The starting design is a nanobody that sits against an SMI1/KNR4 family protein from Paenibacillus, reaching it mainly through a long CDR3 loop.

Target: MSIFTGLQRLQIQAYYDEEFLIEHRFSNGRGFPPSYIDYVKTLGYGRLCGVWNIHIPLGDHPDSWLHRYHDWRAWFDDVLESEEVLQEAALEPDGFPQLLEHAVPFASSEEDDLLVWDIQSPDKRGEFPIYALNLRTWGNFRYAAPDLYSFVEALLDRERVKSILGTHRTPFPYTFEPF

Starting design: QVQLVETGGGLVQPGGSLRLSCTASGFTLEDLDTRWVRQAPGKGLEWLSGIDADDDEITYADSVKGRFTISRDNAKNTLYLQMNSLQPDDTAVYFCAAVRLLLSPRGLPFPINYYWGQGTQVTVSS

Predicted starting complex, target first:
């Protein structure tokens, strides 16, 4: 039983591109991590914990994982092309230079947070470390969780939510609302 | 809490008209790019019309130009789609969408969030 099953509600079967979900490979030859695959199959397209959009494969939809990935990579590539901006990106407390170049963005929030995977650091399960940043205060990366299960747990925890998203943050609601 | 809610769908005869509404809560609709999109049975999403936030430019897809009119009432935080001369091929679920943009450090606009309503069914049949 995963933390995602507690979020499930009766709903109309939502579309997702199962072939892409299972067959897509990143530049390092690895596929999507198991916790993300479980999330897509269990919950689907919707608003997680009040404000979070975990981007899932939706085919040609503008909010589809692939389109959003390209949007966010274009943002990072724009930063990487400007030495002034890049040097001012402190990456504190947990970021490092290679993260900007190889990060795989996969989720955003209504408060301008972005989640990325560090695909160069897979664990034995095939999970990637998750880092969070906020686009309004660009340059601050925080290690958030070792997988998507733990990320959701952190959103609900008074102390962990501040560690991963900033000292002003408070726990999010334990909800999922389909789009 | 950010939400979009569509209303106004229903059953209509060919040649008829409907007015769809999309009311936003938790954000100011005027500040975001807004769109109407539809999905016919067994087909993908089809963009229909939009209003851009920065200059209020209105655009339409060729398939609905001249028949559909998009508008926004900022006081009611509501987007509208007036649909005239409806035909069976217009049968679909109609969605309202909003897109929040953020400027990159170099000033380029990037979509940061999409908000979608749950949709409203429009059926055109005799």
């Amino acid at each position: 039983m995963s933390i995602f099953t507690g979020l499930q509600r009766l709903q109309i079967q939502a579309y997702y591109d199962e072939e892409f979900l299972i067959e897509h490979r990143f530049s390092n030859g690895r596929g999507f991590p198991p916790s993300y695959i479980d999330y897509v199959k269990t919950l689907g397209y919707g608003r997680l914990c009040g404000v979070w959009n975990i981007h899932i494969p939706l085919g040609d939809h503008p909010d589809s994982w692939l389109h959003r990935y390209h949007d966010w990579r274009a943002w990072f590539d724009d930063v990487l092309e400007s030495e002034e901006v890049l040097q001012e990106a402190a990456l504190e407390p947990d970021g490092f230079p290679q993260l900007l170049e190889h990060a795989v963005p996969f989720a955003s929030s209504e408060e301008d947070d972005l989640l990325v995977w560090d695909i160069q650091s897979p664990d034995k399960r095939g999970e990637f470390p998750i880092y969070a940043l906020n686009l309004r205060t660009w340059g601050n990366f925080r290690y958030a969780a070792p997988d998507l299960y733990s990320f959701v747990e952190a959103l609900l925890d008074r102390e962990r939510v501040k560690s991963i998203l900033g000292t002003h943050r408070t726990p999010f609601p334990y909800t999922f609302e389909p789009f | 809490q950010v939400q979009l809610v569509e209303t106004g769908g229903g059953l209509v005869q060919p040649g008829g008209s409907l007015r769809l509404s999309c009311t936003a809560s938790g954000f100011t609709l005027e500040d975001l790019d807004t769109r109407w999109v539809r999905q016919a049975p067994g087909k993908g999403l089809e963009w229909l019309s939009g209003i851009d936030a920065d200059d209020d430019e209105i655009t339409y897809a060729d398939s609905v130009k001249g028949r559909f009119t998009i508008s926004r009432d900022n006081a009611k935080n509501t987007l509208y789609l007036q649909m005239n001369s409806l035909q069976p091929d217009d049968t679909a679920v109609y969605f309202c969408a909003a897109v929040r943009l953020l400027l990159s450090p170099r000033g380029l606009p990037f979509p940061i969030n999409y908000y979608w309503g749950q949709g409203t069914q429009v059926t055109v049949s005799s």

All structures and outcomes here are computational predictions, and none has been measured. Numbering is sequential along each chain and follows no antibody scheme.

The binder's S104, P105 and F110 gather around the target's helical W75, while binder S104 and R106 make polar contacts with target D78. Binder L102 rests on target L135, and binder I112 on target W72. R100 forms a salt bridge with the target's D112, and the loop's backbone hydrogen-bonds to target R68. From the framework, L45 and W116 lean on target H61. This design is the first reference against which mutations are compared.

## Step 1: positions 106, 108 and 113

The binder takes R to G at position 106, L to R at 108 and N to I at 113. It ranks better and becomes the reference. G106 gives up salt bridges to target D78 and E81, but R108 restores the pairing with D78, which leucine only grazed. Position 113 trades contacts with target S109 and E110 for a backbone hydrogen bond to target R68. Arginine may reach the acid more comfortably from its new position, though no mutation is isolated here.

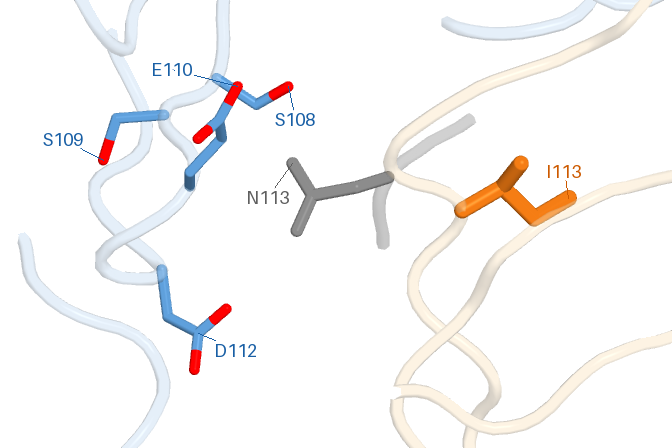
N to I at position 113, with the old side chain gray, the new one orange and target S108, S109, E110 and D112 blue. Each close-up shows one of several predicted models, with close polar atoms joined by dashes; the description keeps to bonds found in a majority of the models.

## Step 2: positions 99, 112 and 114

With V to F at position 99, I to L at 112 and Y to D at 114, the design ranks far lower. In the reference, V99 has no lasting target contact, I112 lies against target W72, and Y114 hydrogen-bonds to target D112 beside E110. The variant has no reliable pose, so repulsion between the new aspartate and those acids is only a plausible cause.

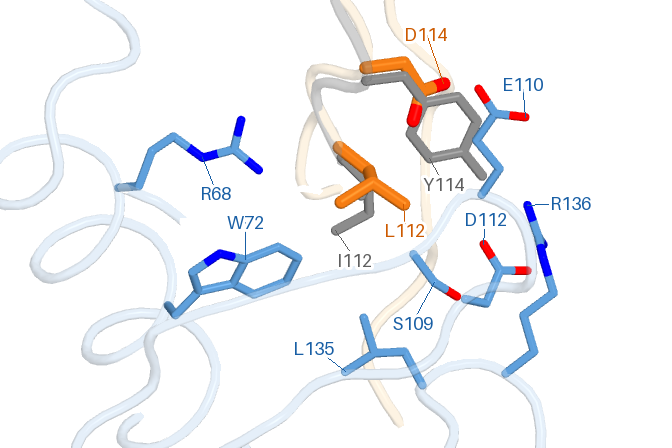
I to L at position 112 and Y to D at 114, with target R68, W72, E110 and D112.

## Step 3: positions 105, 106 and 108

P to F at position 105, G to W at 106 and R to Y at 108 have a strongly negative predicted effect. P105 normally nestles among target W75, V79, V85 and W138, and R108 pairs with target D78. Three aromatic rings may crowd this turn while removing its charge, but the new placement is too uncertain to tell.

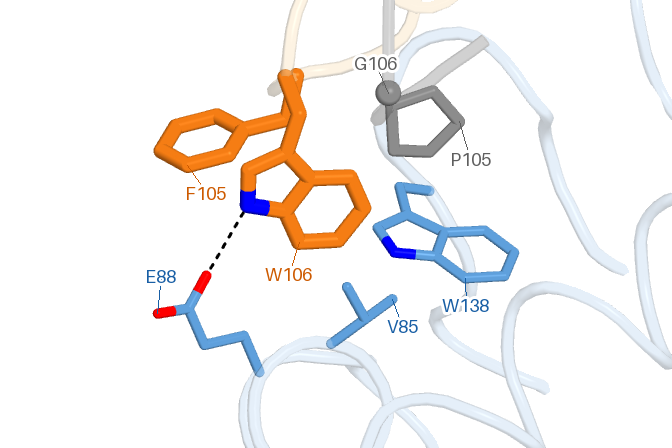
P to F at position 105 and G to W at 106 near target V85, E88 and W138, with the old binder overlaid on the new pose.

## Step 4: position 114

On its own, Y to D at position 114 ranks far worse. The tyrosine that meets target E110 and D112 becomes a short carboxylate, and no dependable pose remains. Losing the ring and facing like charges probably both hurt. This mutation would suffice to explain step 2, leaving the other two there unjudged.

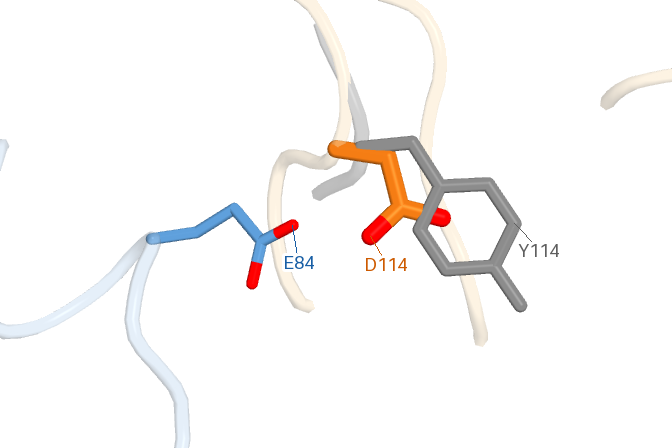
Y to D at position 114 with target E84, the old binder overlaid on the new pose.

## Step 5: positions 102, 104 and 112

Combining L to W at position 102, S to A at 104 and I to E at 112 ranks much lower. The reference fits L102 between target W75, D112, L135 and R136, where tryptophan may be too large. Alanine cannot keep serine's hydrogen bond to target D78, and glutamate brings charge to a nonpolar contact with target W72. With the pose unresolved, any of these could be responsible.

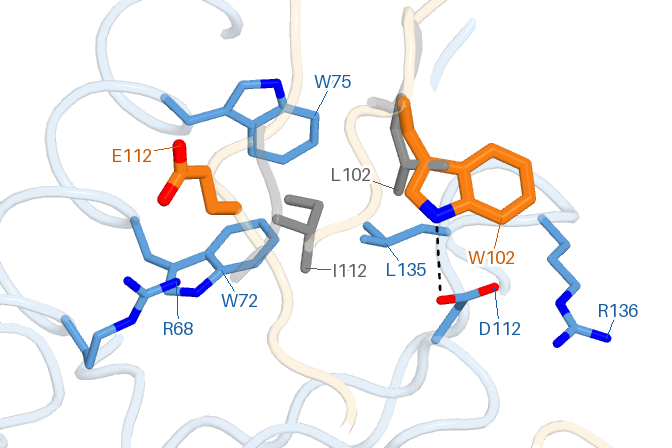
L to W at position 102 and I to E at 112, with target W72, W75, D112 and L135.

## Step 6: position 102

The single mutation L to K at position 102 ranks worse. Lysine gains a salt bridge to target D112 and stays against L135, but loses leucine's contacts with target W75 and R136. Binder Y115 also loses its hydrogen bond to target E110. The new charge pair apparently does not repay the lost packing.

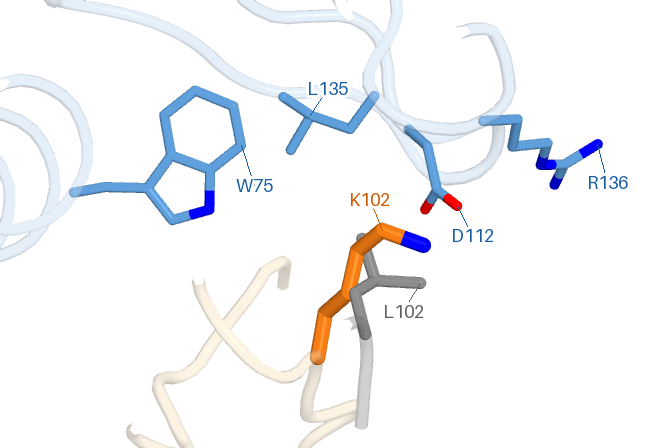
L to K at position 102, with target W75, D112, L135 and R136.

## Step 7: positions 102, 104 and 114

For L to S at position 102, S to K at 104 and Y to A at 114, the predicted effect is large and negative. Serine and alanine remove much of the surface that meets target W75, L135 and E110, while lysine replaces a compact hydrogen-bond donor to target D78. Lost packing is a reasonable explanation, although the variant cannot be placed with confidence.

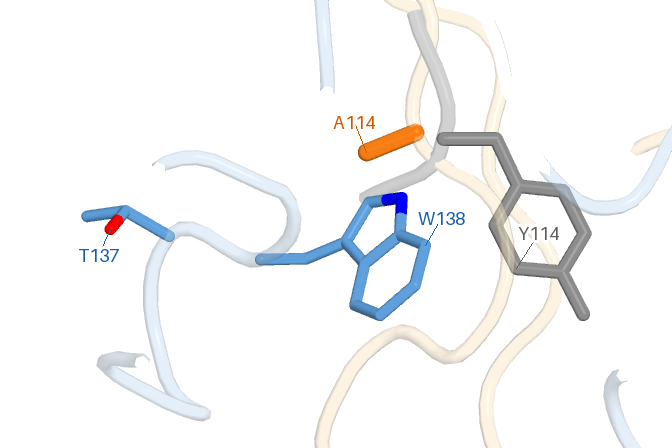
Y to A at position 114 with target T137 and W138, the old binder overlaid on the new pose.

## Step 8: positions 100, 105 and 110

This step makes R to K at position 100, P to E at 105 and F to Y at 110, and ranks far worse. In the reference, R100 pairs with target D112 and F110 covers target A74 and W75. Their replacements are conservative, whereas glutamate seems ill suited to the hydrophobic surroundings of P105. No trustworthy pose emerges, and the three effects cannot be separated.

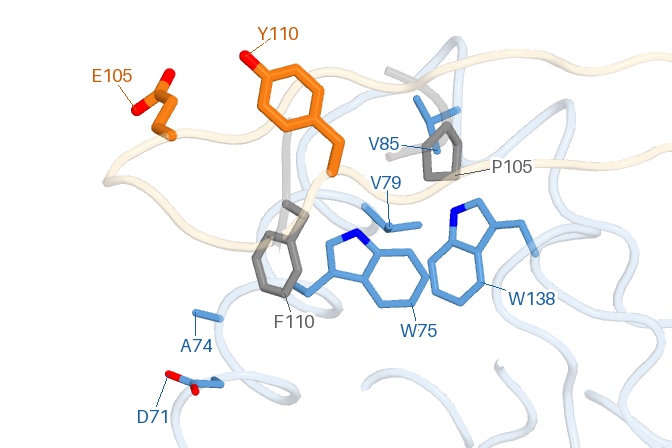
F to Y at position 110 and P to E at 105, with target A74, W75, V79, V85 and W138.

## Step 9: position 112

I to V at position 112 ranks higher and is carried forward. Valine keeps the contact with target W72, adds one with L135 and forms a backbone hydrogen bond to target S108. Binder Y114 also gains contact with target P62. Being one carbon smaller but still branched and nonpolar, valine may let the loop settle closer.

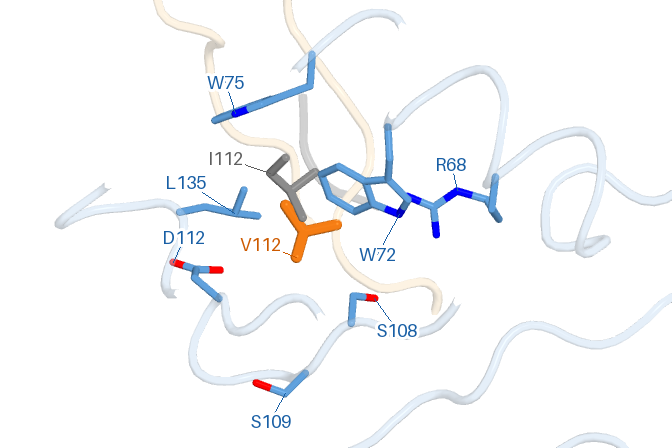
I to V at position 112, with target W72, S108, D112 and L135.

## Step 10: positions 105, 110 and 115

P to M at position 105, F to M at 110 and Y to E at 115 together rank far below the reference. Flexible chains replace two rings that sit on target W75, and an acid replaces the tyrosine lying against target E110. Poorer shape matching and charge repulsion are both possible, but the modelled pose is too doubtful to show either.

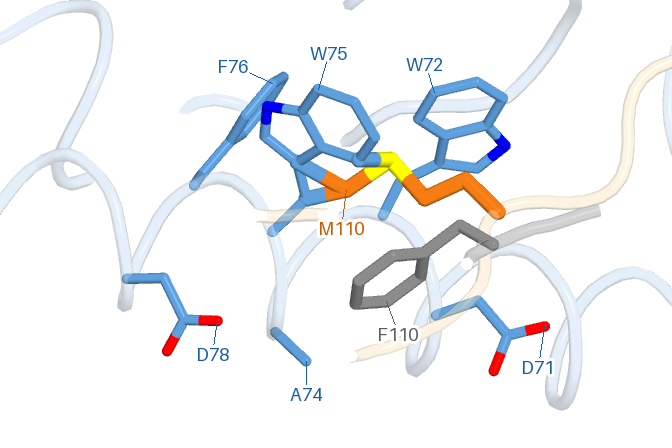
F to M at position 110, with target D71, A74, W75 and D78.

## Step 11: positions 100, 110 and 115

The predicted effect of R to H at position 100, F to Q at 110 and Y to D at 115 is strongly negative. Histidine, shorter and mostly neutral, is unlikely to preserve the salt bridge to target D112. Glutamine removes the ring over target W75, and aspartate would face target E110. These are inferences from the old contacts, since the new ones cannot be assigned reliably.

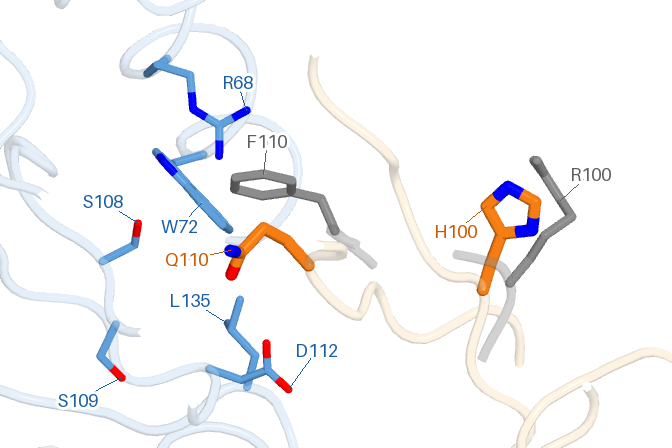
F to Q at position 110 and R to H at 100 near target R68, W72 and D112, with the old binder overlaid on the new pose.

## Step 12: positions 28, 101 and 109

With T to S at position 28, L to M at 101 and P to R at 109, the design ranks far better and becomes the reference. Position 28 lies in CDR1 and the others in CDR3. None touches the target consistently before or after, so the contacts do not explain the gain. Removing proline might relax the loop, or arginine might complement the acidic site from a distance.

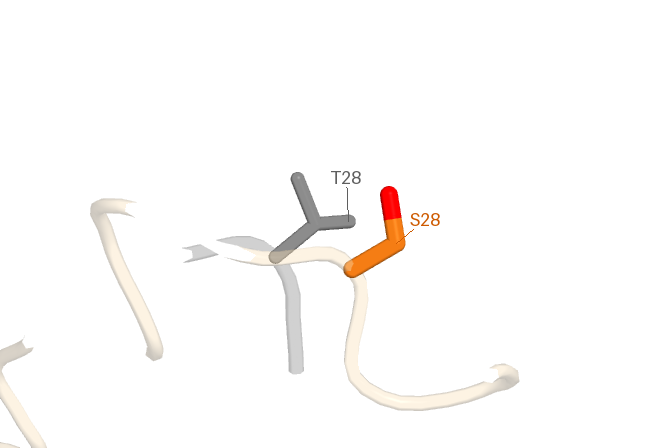
T to S at position 28, with no target residue near enough to draw.

## Step 13: position 113

Changing I to S at position 113 ranks far lower. In the current reference, isoleucine lies against target R47, S109 and E110, whereas serine only brushes S109. Neighbouring Y114 also loses its backbone hydrogen bond to target R47. Nonpolar bulk appears to brace this end of the loop, even among polar target residues.

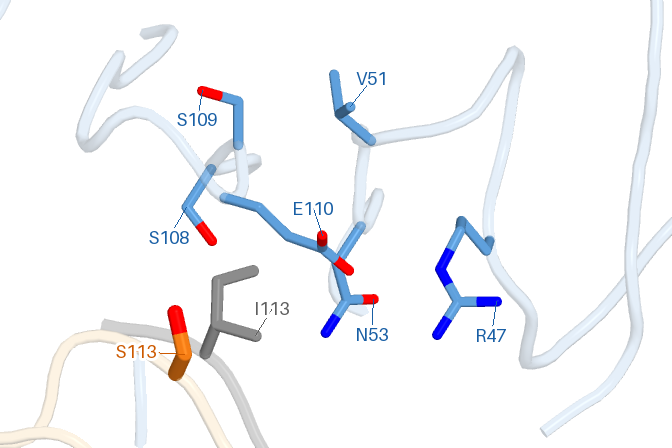
I to S at position 113, with target R47, V51, N53, S109 and E110.

## Step 14: position 104

S to M at position 104 has a negative predicted effect. Methionine still touches target W75 but cannot supply serine's hydrogen bond to D78. Binder P105 also loses target V79, and R108 loses its hydrogen bond to the backbone of target A74. A small hydroxyl side chain seems to keep this turn seated on the helix.

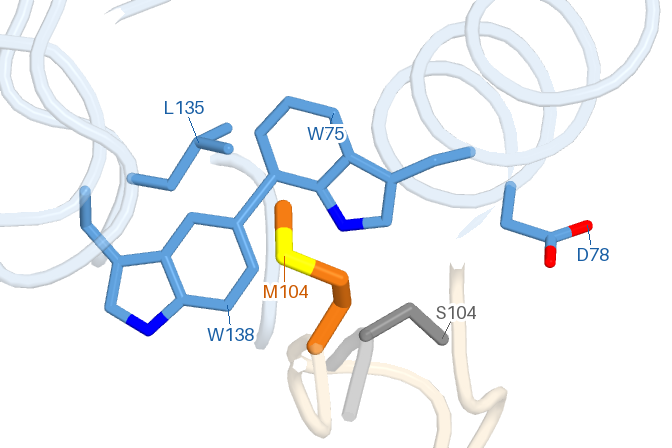
S to M at position 104, with target W75, D78, L135 and W138.

## Step 15: positions 108, 112 and 114

R to L at position 108, V to I at 112 and Y to H at 114 rank much worse. Leucine touches target D78 without a salt bridge, and position 112 loses its backbone hydrogen bond to target S108. Histidine meets target E110 and D112, whereas tyrosine now engages R47, P62 and D63. The pose shifts and binder S104 lets go of target D78, suggesting that several anchors loosen together.

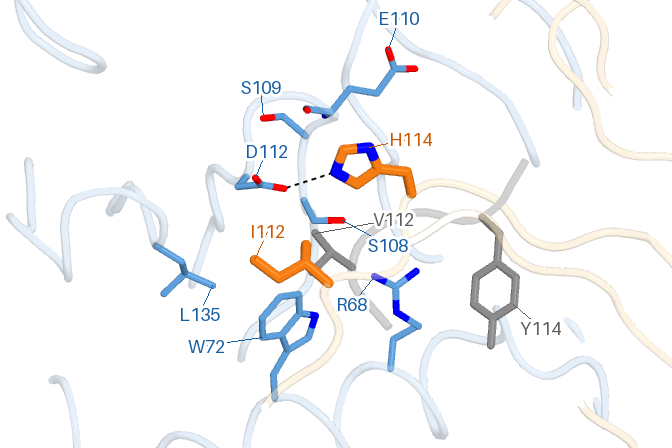
V to I at position 112 and Y to H at 114, with target W72, S108, E110 and D112.

## Step 16: positions 111, 112 and 115

A variant carrying P to Y at position 111, V to M at 112 and Y to D at 115 ranks far lower. The reference holds P111 against target R68 and D71, and V112 against target W72 and L135, where larger residues may not fit. Aspartate also replaces a hydrogen-bond donor to target E110. No convincing pose is available to distinguish these causes.

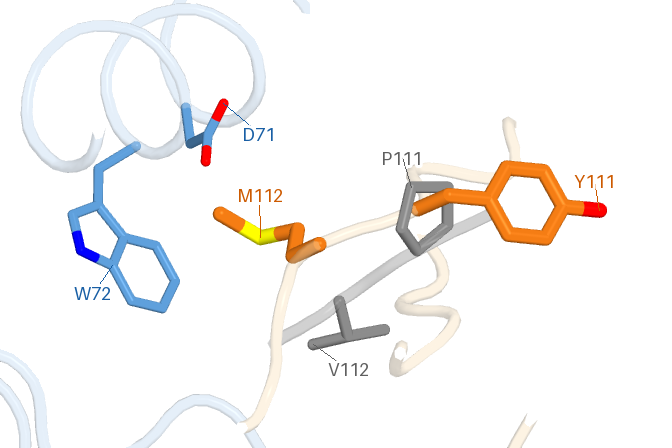
V to M at position 112 and P to Y at 111 near target D71 and W72, with the old binder overlaid on the new pose.

## Step 17: position 108

Made alone, R to L at position 108 ranks worse. The salt bridge to target D78 and the hydrogen bond to the backbone of A74 disappear, and leucine finds no lasting contact. This supports a direct role for arginine. The drop is smaller than in step 15, suggesting that the other mutations there add to the cost.

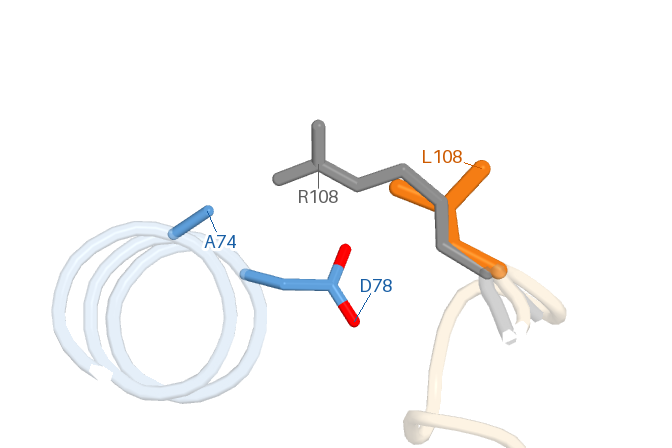
R to L at position 108, with target A74 and D78.

## The resulting design

The best design is the reference from step 12, which ranks far above the start. It carries S28, M101, G106, R108, R109, V112 and I113.

Final design: QVQLVETGGGLVQPGGSLRLSCTASGFSLEDLDTRWVRQAPGKGLEWLSGIDADDDEITYADSVKGRFTISRDNAKNTLYLQMNSLQPDDTAVYFCAAVRMLLSPGGRRFPVIYYWGQGTQVTVSS

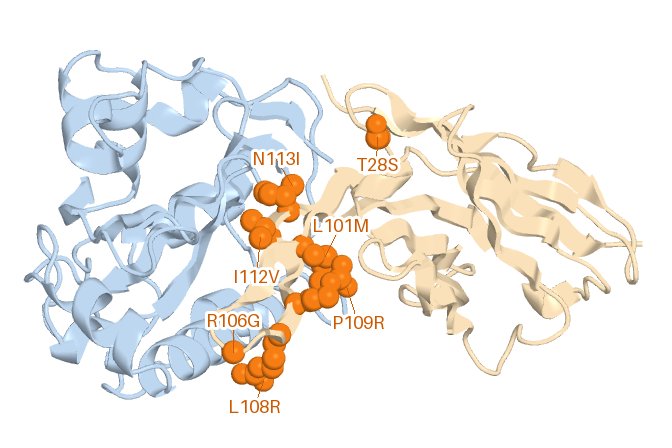
The whole final complex, with the target pale blue, the binder pale orange and side chains that differ from the start as orange spheres.

The predictions favor a CDR3 that covers the target's W72, W75 and L135 with nonpolar side chains and offers polar partners to nearby acids. Single mutations give the clearest guidance for the binder: leucine at 102, a small hydrogen-bond donor at 104 and arginine at 108 for target D78, compact valine at 112, a bulky nonpolar residue at 113, and tyrosine over aspartate at 114.

Binder R100, P105, F110, P111 and Y115 also carry the modelled interface, supplying a positive charge and snugly fitting rings, though they are varied only in combinations. Framework L45 and W116 make contact but remain untested. S28, M101 and R109 are favored as a set, for reasons still unclear.

The predictions argue against charge at 102, shrinking 113 to serine, and removing either partner of target D78. They also disfavor an acid at 114 and, less certainly, acids at 115 or larger side chains at 105 and 111.